The nanobody covered a surface of the SUKH superfamily protein from Desmospora activa that was made up of strands, the loops around them and part of a helix. Structures and changes in binding alike were computed from predictions of the complex, and none was measured.

Target sequence: MQWENGEKLDDHLIREMERYFGFRLPLDFVNVVKQYDGGRPVQYFFDYDRRKRVMFGELLSFNPNKKFNAVSAYGSLYEDEDIELPKELVPFALDPAGNLYCFDYSQDNIRPSVVFVDHEGSEDVDYICDTFTDLVNKLYLDR

Starting nanobody sequence: QVQLVESGGGLVQPGRSLRLSCAASGYSLSNAFVAWYRQAPGKQRELVASIFSTGGTYYADSVKGRFTISRDNGKNTVYLQMNSLKPEDTAVYYCNVPLPSYWGQGTQVTVSS

Predicted complex (target, then binder):
């Protein structure tokens, strides 16, 4: 997969983010964000379940010094204390509407799945696939 | 306190242009994700265009090639340039920022002969 617009990310910032979230980030994801933090894949449509032409947008930045980053997105998910989302969601990407792709550690705190969460406060967590690499392998160009 | 205010709507003839503005107070649009939506009477709100923190953009198929989203960080404002307007573009246009989600009150665009 080719990535655009990303920046290199230092290993110590990755470890700082891991300490903040309380989880190790998947190695396949880390290998991408070390070179393309906040980057965009050149192929960004995918299908899952019965939905077709679902869009991936861009990676969230894992640099905590960026204004819009994975930490701020995480805080926004849980701002409403009455929300019934699993606490083990780590947002890592956006779609074009500002919804989130997250690593879901709720079933396995070492090997998270990939899920989708609507930013308008749906409590639904839509399973997408097992790994970041599985998601990337689903992506295709429209035409 | 976050406020988003849309402006620049109006009544125009088909084929004309409008530029919408979304100005923010209490929230910095610099390096933010910002989206424009529209809602026609009796229809669901639909995504029109987005600008990502990196400057990457998205356009709905119905507006691609006619609409351009842009950002002026110095004015804390996001624009939607709407060219070659059609009657089907008639709607209330809203700007939105997610995480947390804030919406403007909307600006009416009416395209009629």
């Amino acid at each position: 997969m080719q990535w655009e617009n990303g920046e290199k990310l230092d290993d110590h910032l990755i470890r700082e983010m891991e300490r903040y979230f309380g989880f190790r980030l998947p190695l396949d994801f880390v290998n991408v964000v070390k070179q393309y933090d906040g980057g965009r894949p050149v192929q960004y449509f995918f299908d899952y379940d019965r939905r077709k032409r679902v869009m991936f947008g861009e990676l969230l930045s894992f640099n905590p010094n960026k204004k819009f980053n994975a930490v701020s997105a995480y805080g926004s998910l849980y701002e409403d204390e009455d929300i019934e989302l699993p606490k083990e969601l780590v947002p890592f990407a956006l779609d074009p509407a500002g919804n989130l792709y997250c690593f879901d550690y709720s079933q396995d705190n070492i090997r998270p799945s990939v899920v989708f969460v609507d930013h308008e406060g749906s409590e639904d967590v839509d399973y997408i696939c097992d790994t970041f690499t599985d998601l990337v392998n689903k992506l295709y160009l429209d035409r | 306190q976050v406020q988003l205010v849309e402006s620049g709507g109006g009544l125009v003839q088909p084929g004309r242009s409008l530029r919408l503005s979304c100005a923010a107070s209490g929230y910095s649009l610099s390096n933010a994700f910002v989206a424009w939506y529209r809602q026609a009477p009796g229809k669901q709100r639909e995504l029109v265009a987005s600008i990502f923190s990196t400057g990457g953009t998205y356009y709905a198929d119905s507006v691609k090639g006619r609409f351009t989203i842009s950002r002026d960080n110095g004015k804390n404002t996001v624009y939607l340039q709407m060219n070659s307007l059609k009657p089907e573009d008639t709607a209330v246009y809203y700007c939105n920022v997610p995480l947390p989600s804030y919406w403007g009150q909307g600006t009416q665009v009416t395209v009629s002969s």

Residues were numbered sequentially along each chain, without an antibody scheme. At the outset, binder F33 in CDR1 lay against target F68, L94, P96, A97 and G98. CDR2 covered target M55, G57, E58 and L94 to P96, while CDR3 reached S76, G98, L100, H119 and E120. The framework added contacts with target R53, P96, A97 and E120. Each trial made one substitution in the parent, meaning the best design up to that point.

In trial 1, P100Q in CDR3 decreased predicted affinity. The proline had only grazed target S76 and E79 on the helix, and glutamine found no lasting partner. Nearby, binder P98 lost its packing against target H119, and binder L99 against target L100, although contacts formed elsewhere, including a salt bridge from binder K64 to target D142. The rigid proline may have served mainly to hold its neighbors in position.

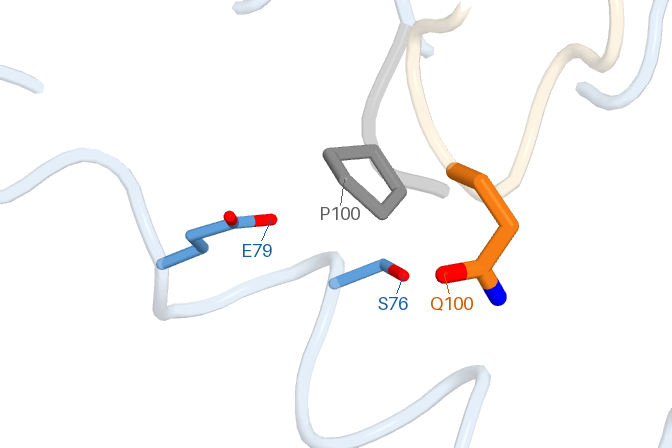
P100Q is shown with the old side chain in gray, the new one in orange, and target S76 and E79 in blue. In every panel, a dashed line is a polar contact in that particular model; a bond that most other predictions lack is treated as absent in the text.

Trial 2, L99G in CDR3, produced a large decrease in predicted affinity. Leucine had rested against target S76 and L100, with its backbone hydrogen-bonded to S76. With glycine, the nanobody could not be placed reliably on the target. Removing the side chain probably sacrificed hydrophobic packing and may also have loosened the loop.

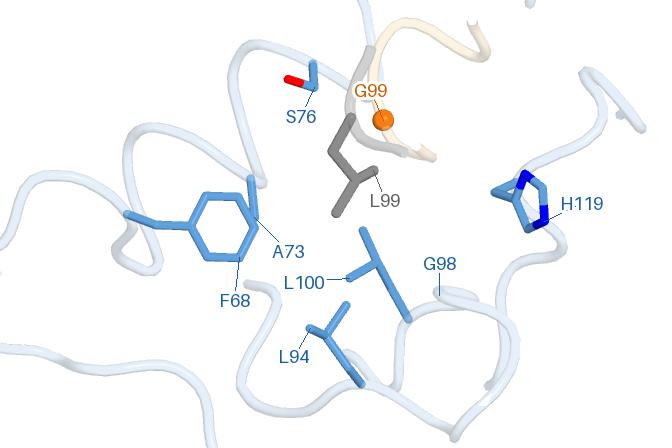
L99G is shown among target residues including S76, L94, L100 and H119.

With T54V in CDR2, trial 3, predicted affinity decreased. Threonine had packed against and hydrogen-bonded to target E58, a strand residue. Valine, similar in shape but without a hydroxyl, touched target N5 instead. CDR1 gained contacts with target K67 and the backbone of binder S53 bonded to E58, but binder L99 lost its hydrogen bond to target S76. The cost may therefore have come from a wider shift of the interface.

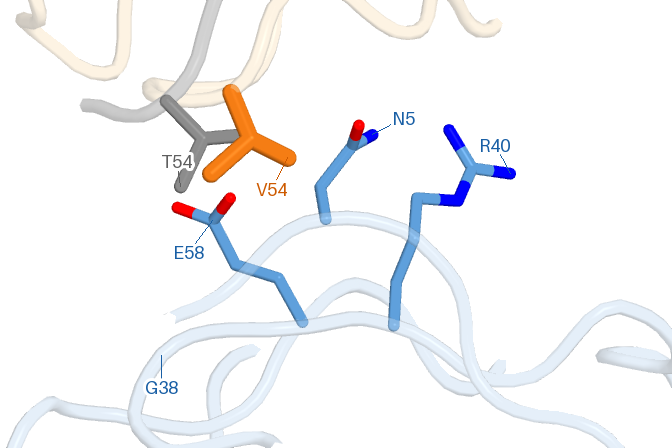
T54V is shown with target N5, G38, R40 and E58.

Trial 4 placed S30T in CDR1 and left predicted affinity essentially unchanged. Serine and threonine each merely brushed target K67, so the added methyl group apparently had little to act on. The starting design remained the parent.

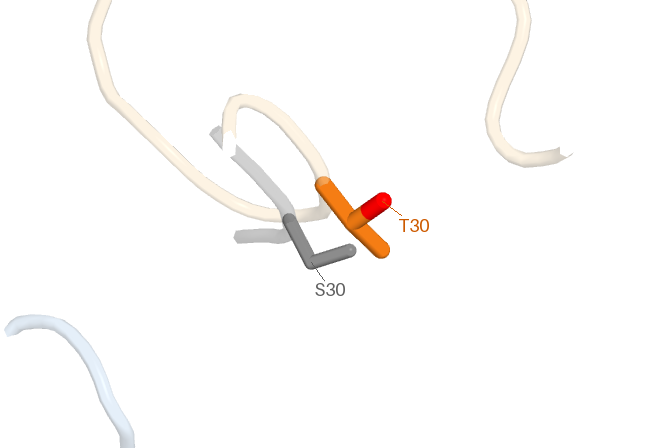
S30T is shown with no target residue near enough to be drawn.

Predicted affinity decreased sharply in trial 5, with F52R in CDR2. The phenyl ring had lain across target G57, E58, L94, D95 and P96, whereas the arginine variant gave no dependable binding arrangement. Although E58 and D95 are acidic, a flexible, positively charged side chain seemed a poor replacement for a flat ring on this patch.

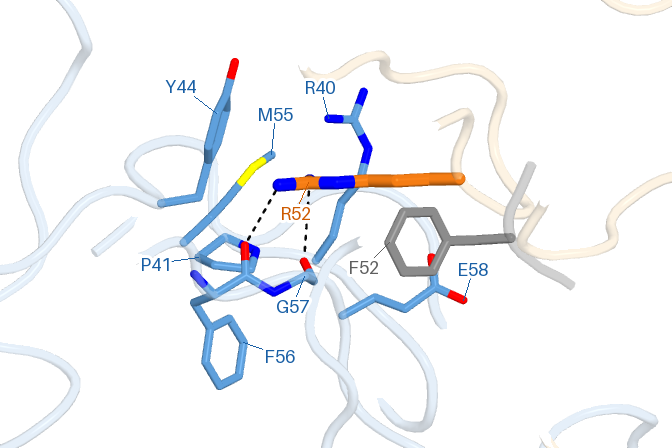
F52R is shown with target residues including R40, Y44, M55, G57 and E58.

In trial 6, S53Y in CDR2 increased predicted affinity. Serine had made no persistent contact, whereas tyrosine packed against target F68 and L94 and formed a hydrogen bond to the backbone of target L59. Its length probably let it reach a hydrophobic patch beyond the range of serine while still offering a polar tip. S53Y was carried forward.

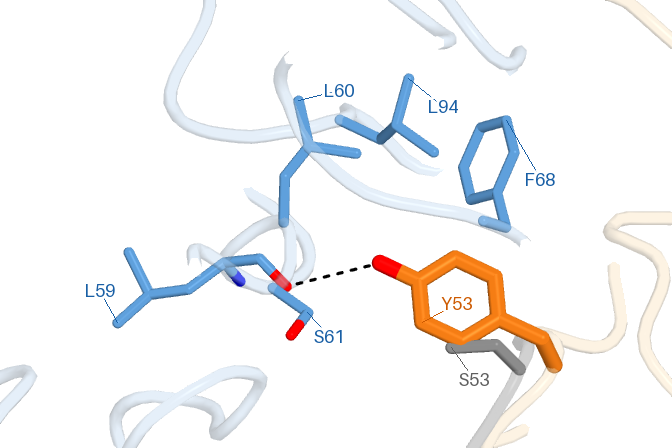
S53Y is shown with target L59, L60, S61, F68 and L94.

Trial 7 introduced T54F next to that tyrosine, and predicted affinity decreased greatly. The hydrogen bond to target E58 disappeared, and the ring lay against target G38 in a loop. A bulky, rigid aromatic group was probably hard to accommodate in these largely polar surroundings.

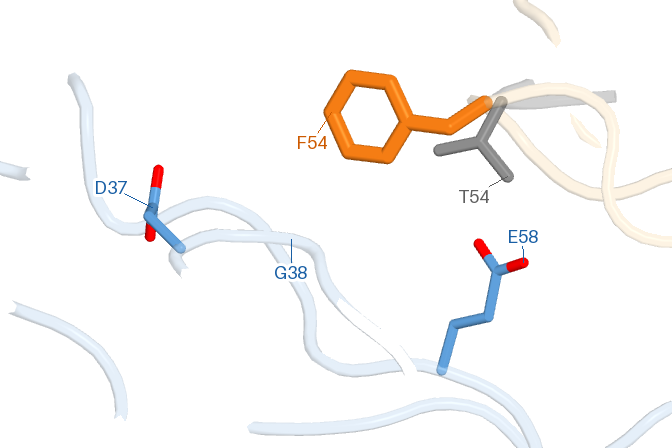
T54F is shown with target D37, G38 and E58.

An increase in predicted affinity followed N31D in CDR1, in trial 8. Asparagine had lacked a stable partner, and aspartate made only glancing contact with target F68. Elsewhere, binder L99 gained packing against target H119. The new charge formed no salt bridge, and these small changes did not clearly explain the result. The parent now carried N31D and S53Y.

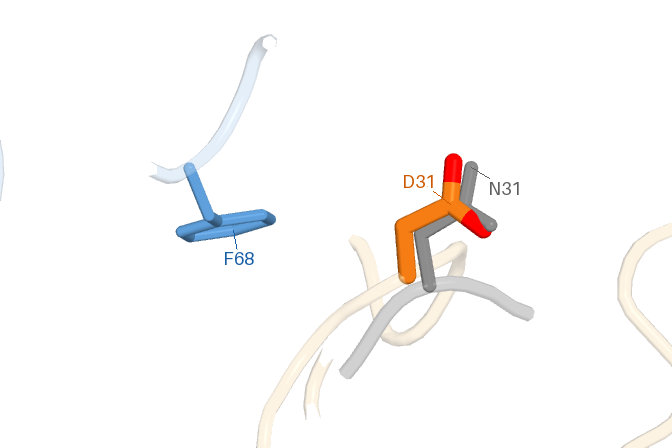
N31D is shown beside target F68.

Trial 9, T54L in CDR2, made no appreciable difference to predicted affinity. Leucine gave up the hydrogen bond and packing with target E58 and settled against target G38. The bond was thus dispensable in this parent. Leucine may have fitted more easily than β-branched valine or the larger phenylalanine, though those had been tried in other parents. Threonine was retained.

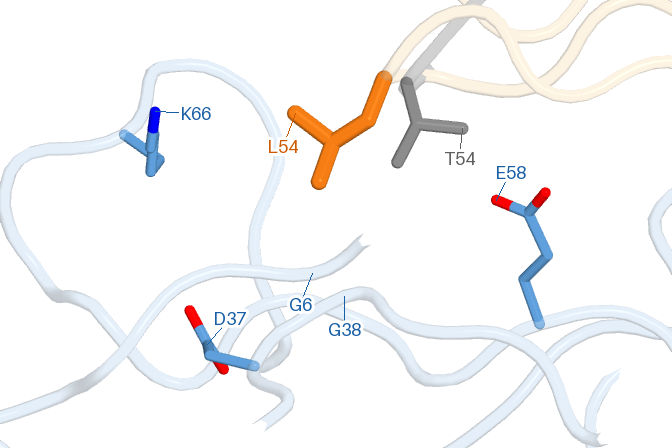
T54L is shown with target G6, D37, G38, E58 and K66.

In trial 10, predicted affinity decreased with P98Y in CDR3. Proline had sat against target G98 and H119; tyrosine kept G98 but exchanged H119 for L94. Binder Y53 meanwhile lost its own contact with L94, binder F52 left target G57, and binder T57 lost its backbone hydrogen bond to target R40. New contacts from binder Y37 and Y58 evidently did not compensate. The large ring may have competed with Y53 for the same surface and displaced CDR2.

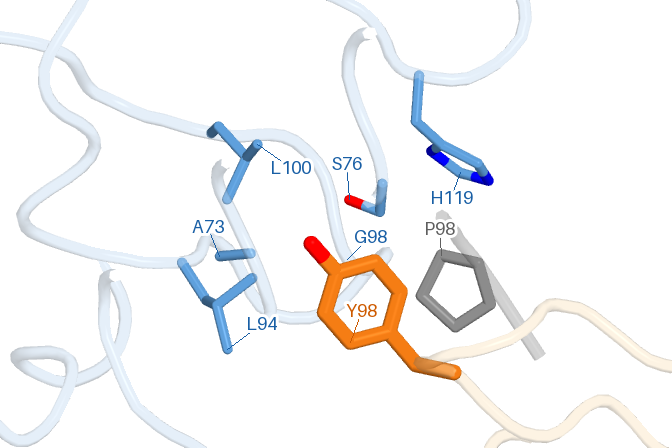
P98Y is shown with target residues including L94, G98, L100 and H119.

L99A in CDR3, trial 11, caused a steep decrease in predicted affinity. Leucine had packed against target L100 and H119 and made a backbone hydrogen bond to target S76, whereas alanine only skimmed S76. Because alanine lacks the unusual flexibility of glycine, the missing hydrophobic bulk was the likelier common cause of both results at this position.

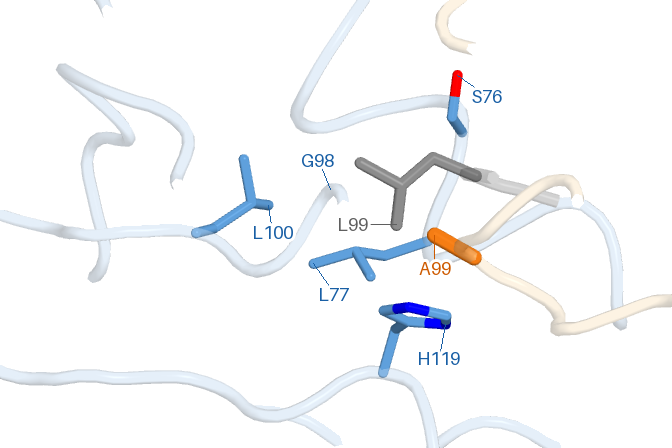
L99A is shown with target S76, L77, G98, L100 and H119.

Trial 12 brought F52Y into CDR2, and predicted affinity increased. Tyrosine preserved the ring's packing against target G57, E58, L94 and D95, though not P96. Its hydroxyl might have suited the polar groups nearby, but no new hydrogen bond appeared, and the contacts left the gain unexplained. F52Y joined N31D and S53Y in the parent.

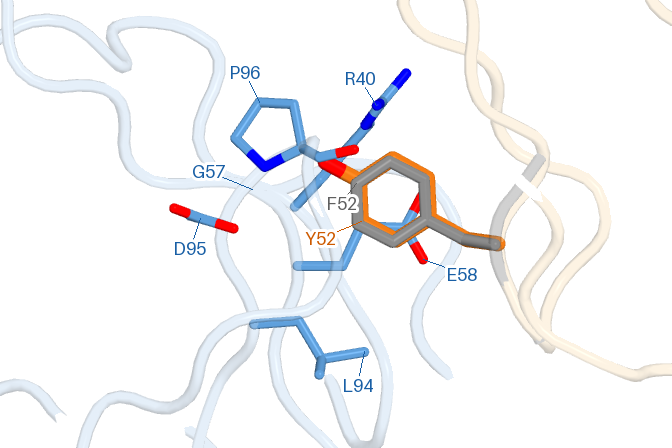
F52Y is shown with target R40, G57, E58, L94, D95 and P96.

When T54F was made in this parent in trial 13, predicted affinity again decreased markedly. Threonine had still been hydrogen-bonded to target E58, and the variant had no well-defined position on the target. A large loss in two different parents suggested that the ring itself suited this site poorly.

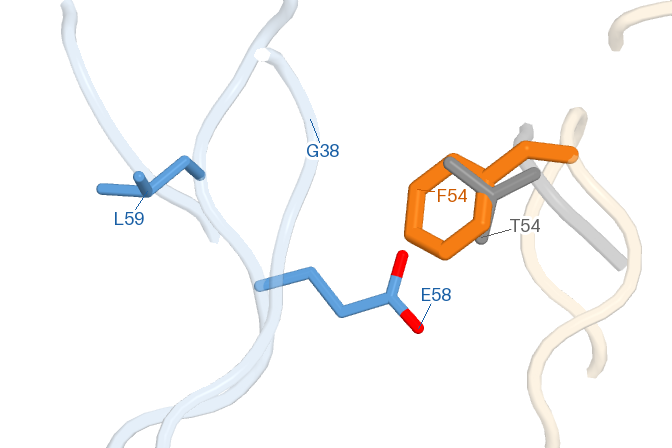
T54F is shown laid onto the earlier design's pose, with target G38, E58 and L59.

Trial 14 repeated P98Y in the current parent and gave a large decrease in predicted affinity. Proline had retained its contacts with target G98 and H119, but this time no trustworthy complex emerged with tyrosine. The penalty exceeded the earlier one, and both were consistent with a need for a compact residue that constrains CDR3.

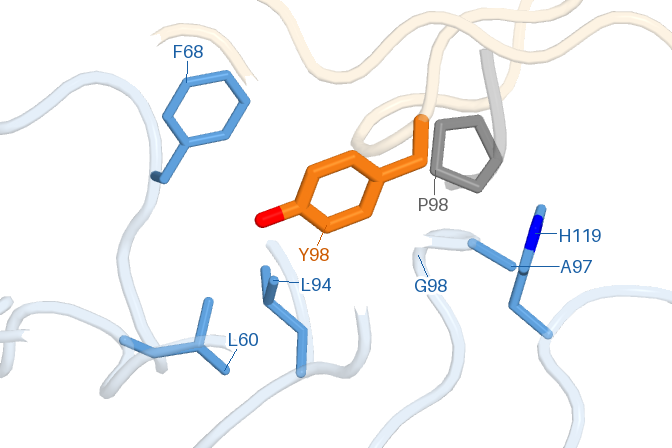
P98Y is shown with target L60, F68, L94, A97, G98 and H119.

In trial 15, T57P in CDR2 strongly decreased predicted affinity. The threonine backbone had formed a hydrogen bond with target R40, and with proline the placement of the nanobody became uncertain. Proline has no amide hydrogen and restricts backbone angles, so it may have distorted the segment that met R40.

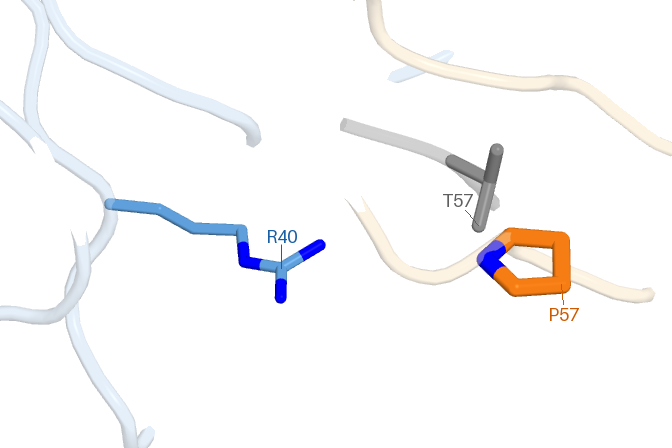
T57P is shown beside target R40.

Predicted affinity held roughly steady in trial 16, with L99I in CDR3. Isoleucine packed against target S76 and L100, but lacked leucine's contact with target H119 and its backbone bond to S76. Binder T54 gained packing against target E58, while binder S101 and W103 lost their hydrogen bonds to target E120. An aliphatic side chain of the same size apparently sufficed despite these exchanges. The parent kept leucine.

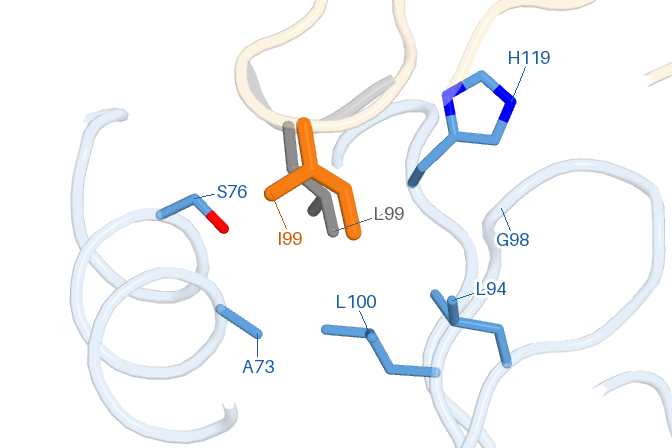
L99I is shown among target residues including S76, G98, L100 and H119.

The best design overall was that of trial 12, which combined N31D, F52Y and S53Y. Its predicted affinity was far higher than that of the starting nanobody, and its interface was modelled with confidence.

Final nanobody sequence: QVQLVESGGGLVQPGRSLRLSCAASGYSLSDAFVAWYRQAPGKQRELVASIYYTGGTYYADSVKGRFTISRDNGKNTVYLQMNSLKPEDTAVYYCNVPLPSYWGQGTQVTVSS

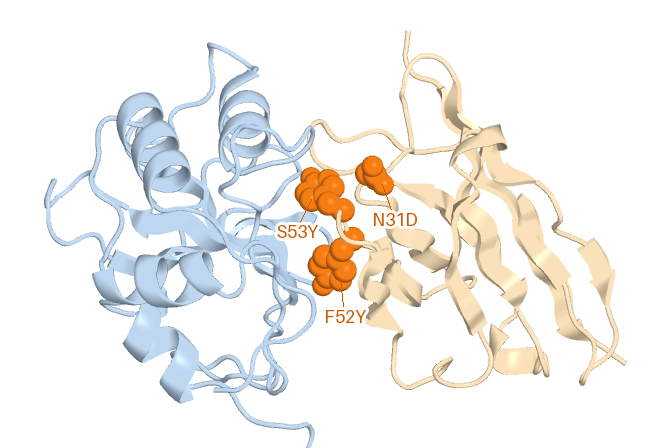
The whole final complex is shown with the target in pale blue, the binder in pale orange, and the side chains that differ from the start as orange spheres.

Taken together, the predictions favored aromatic side chains over the target's strands and adjoining loops. At binder position 52, tyrosine was preferred to phenylalanine for covering target G57, E58, L94 and D95. At position 53, tyrosine ended up against target L60, F68 and L94; its initial hydrogen bond to L59 was absent from the final complex, leaving packing as the more durable feature. Aspartate was favored at binder position 31, where it finally rested against target F68, although the reason remained unclear. In CDR3, the predictions favored proline at positions 98 and 100, flanking a leucine or isoleucine at 99 that reached target L100.

Binder F33, L47, S50 and Y58 gathered around target P96, and binder D61 paired with target R53, but none was substituted, so their importance went untested. Hydrogen bonds to target E58 and E120 could be traded for other contacts with little predicted cost, and binder position 54 accepted threonine or leucine. The substitutions to avoid, according to the predictions, were those that put arginine at 52, valine or especially phenylalanine at 54, proline at 57, tyrosine at 98, glycine or alanine at 99, or glutamine at 100.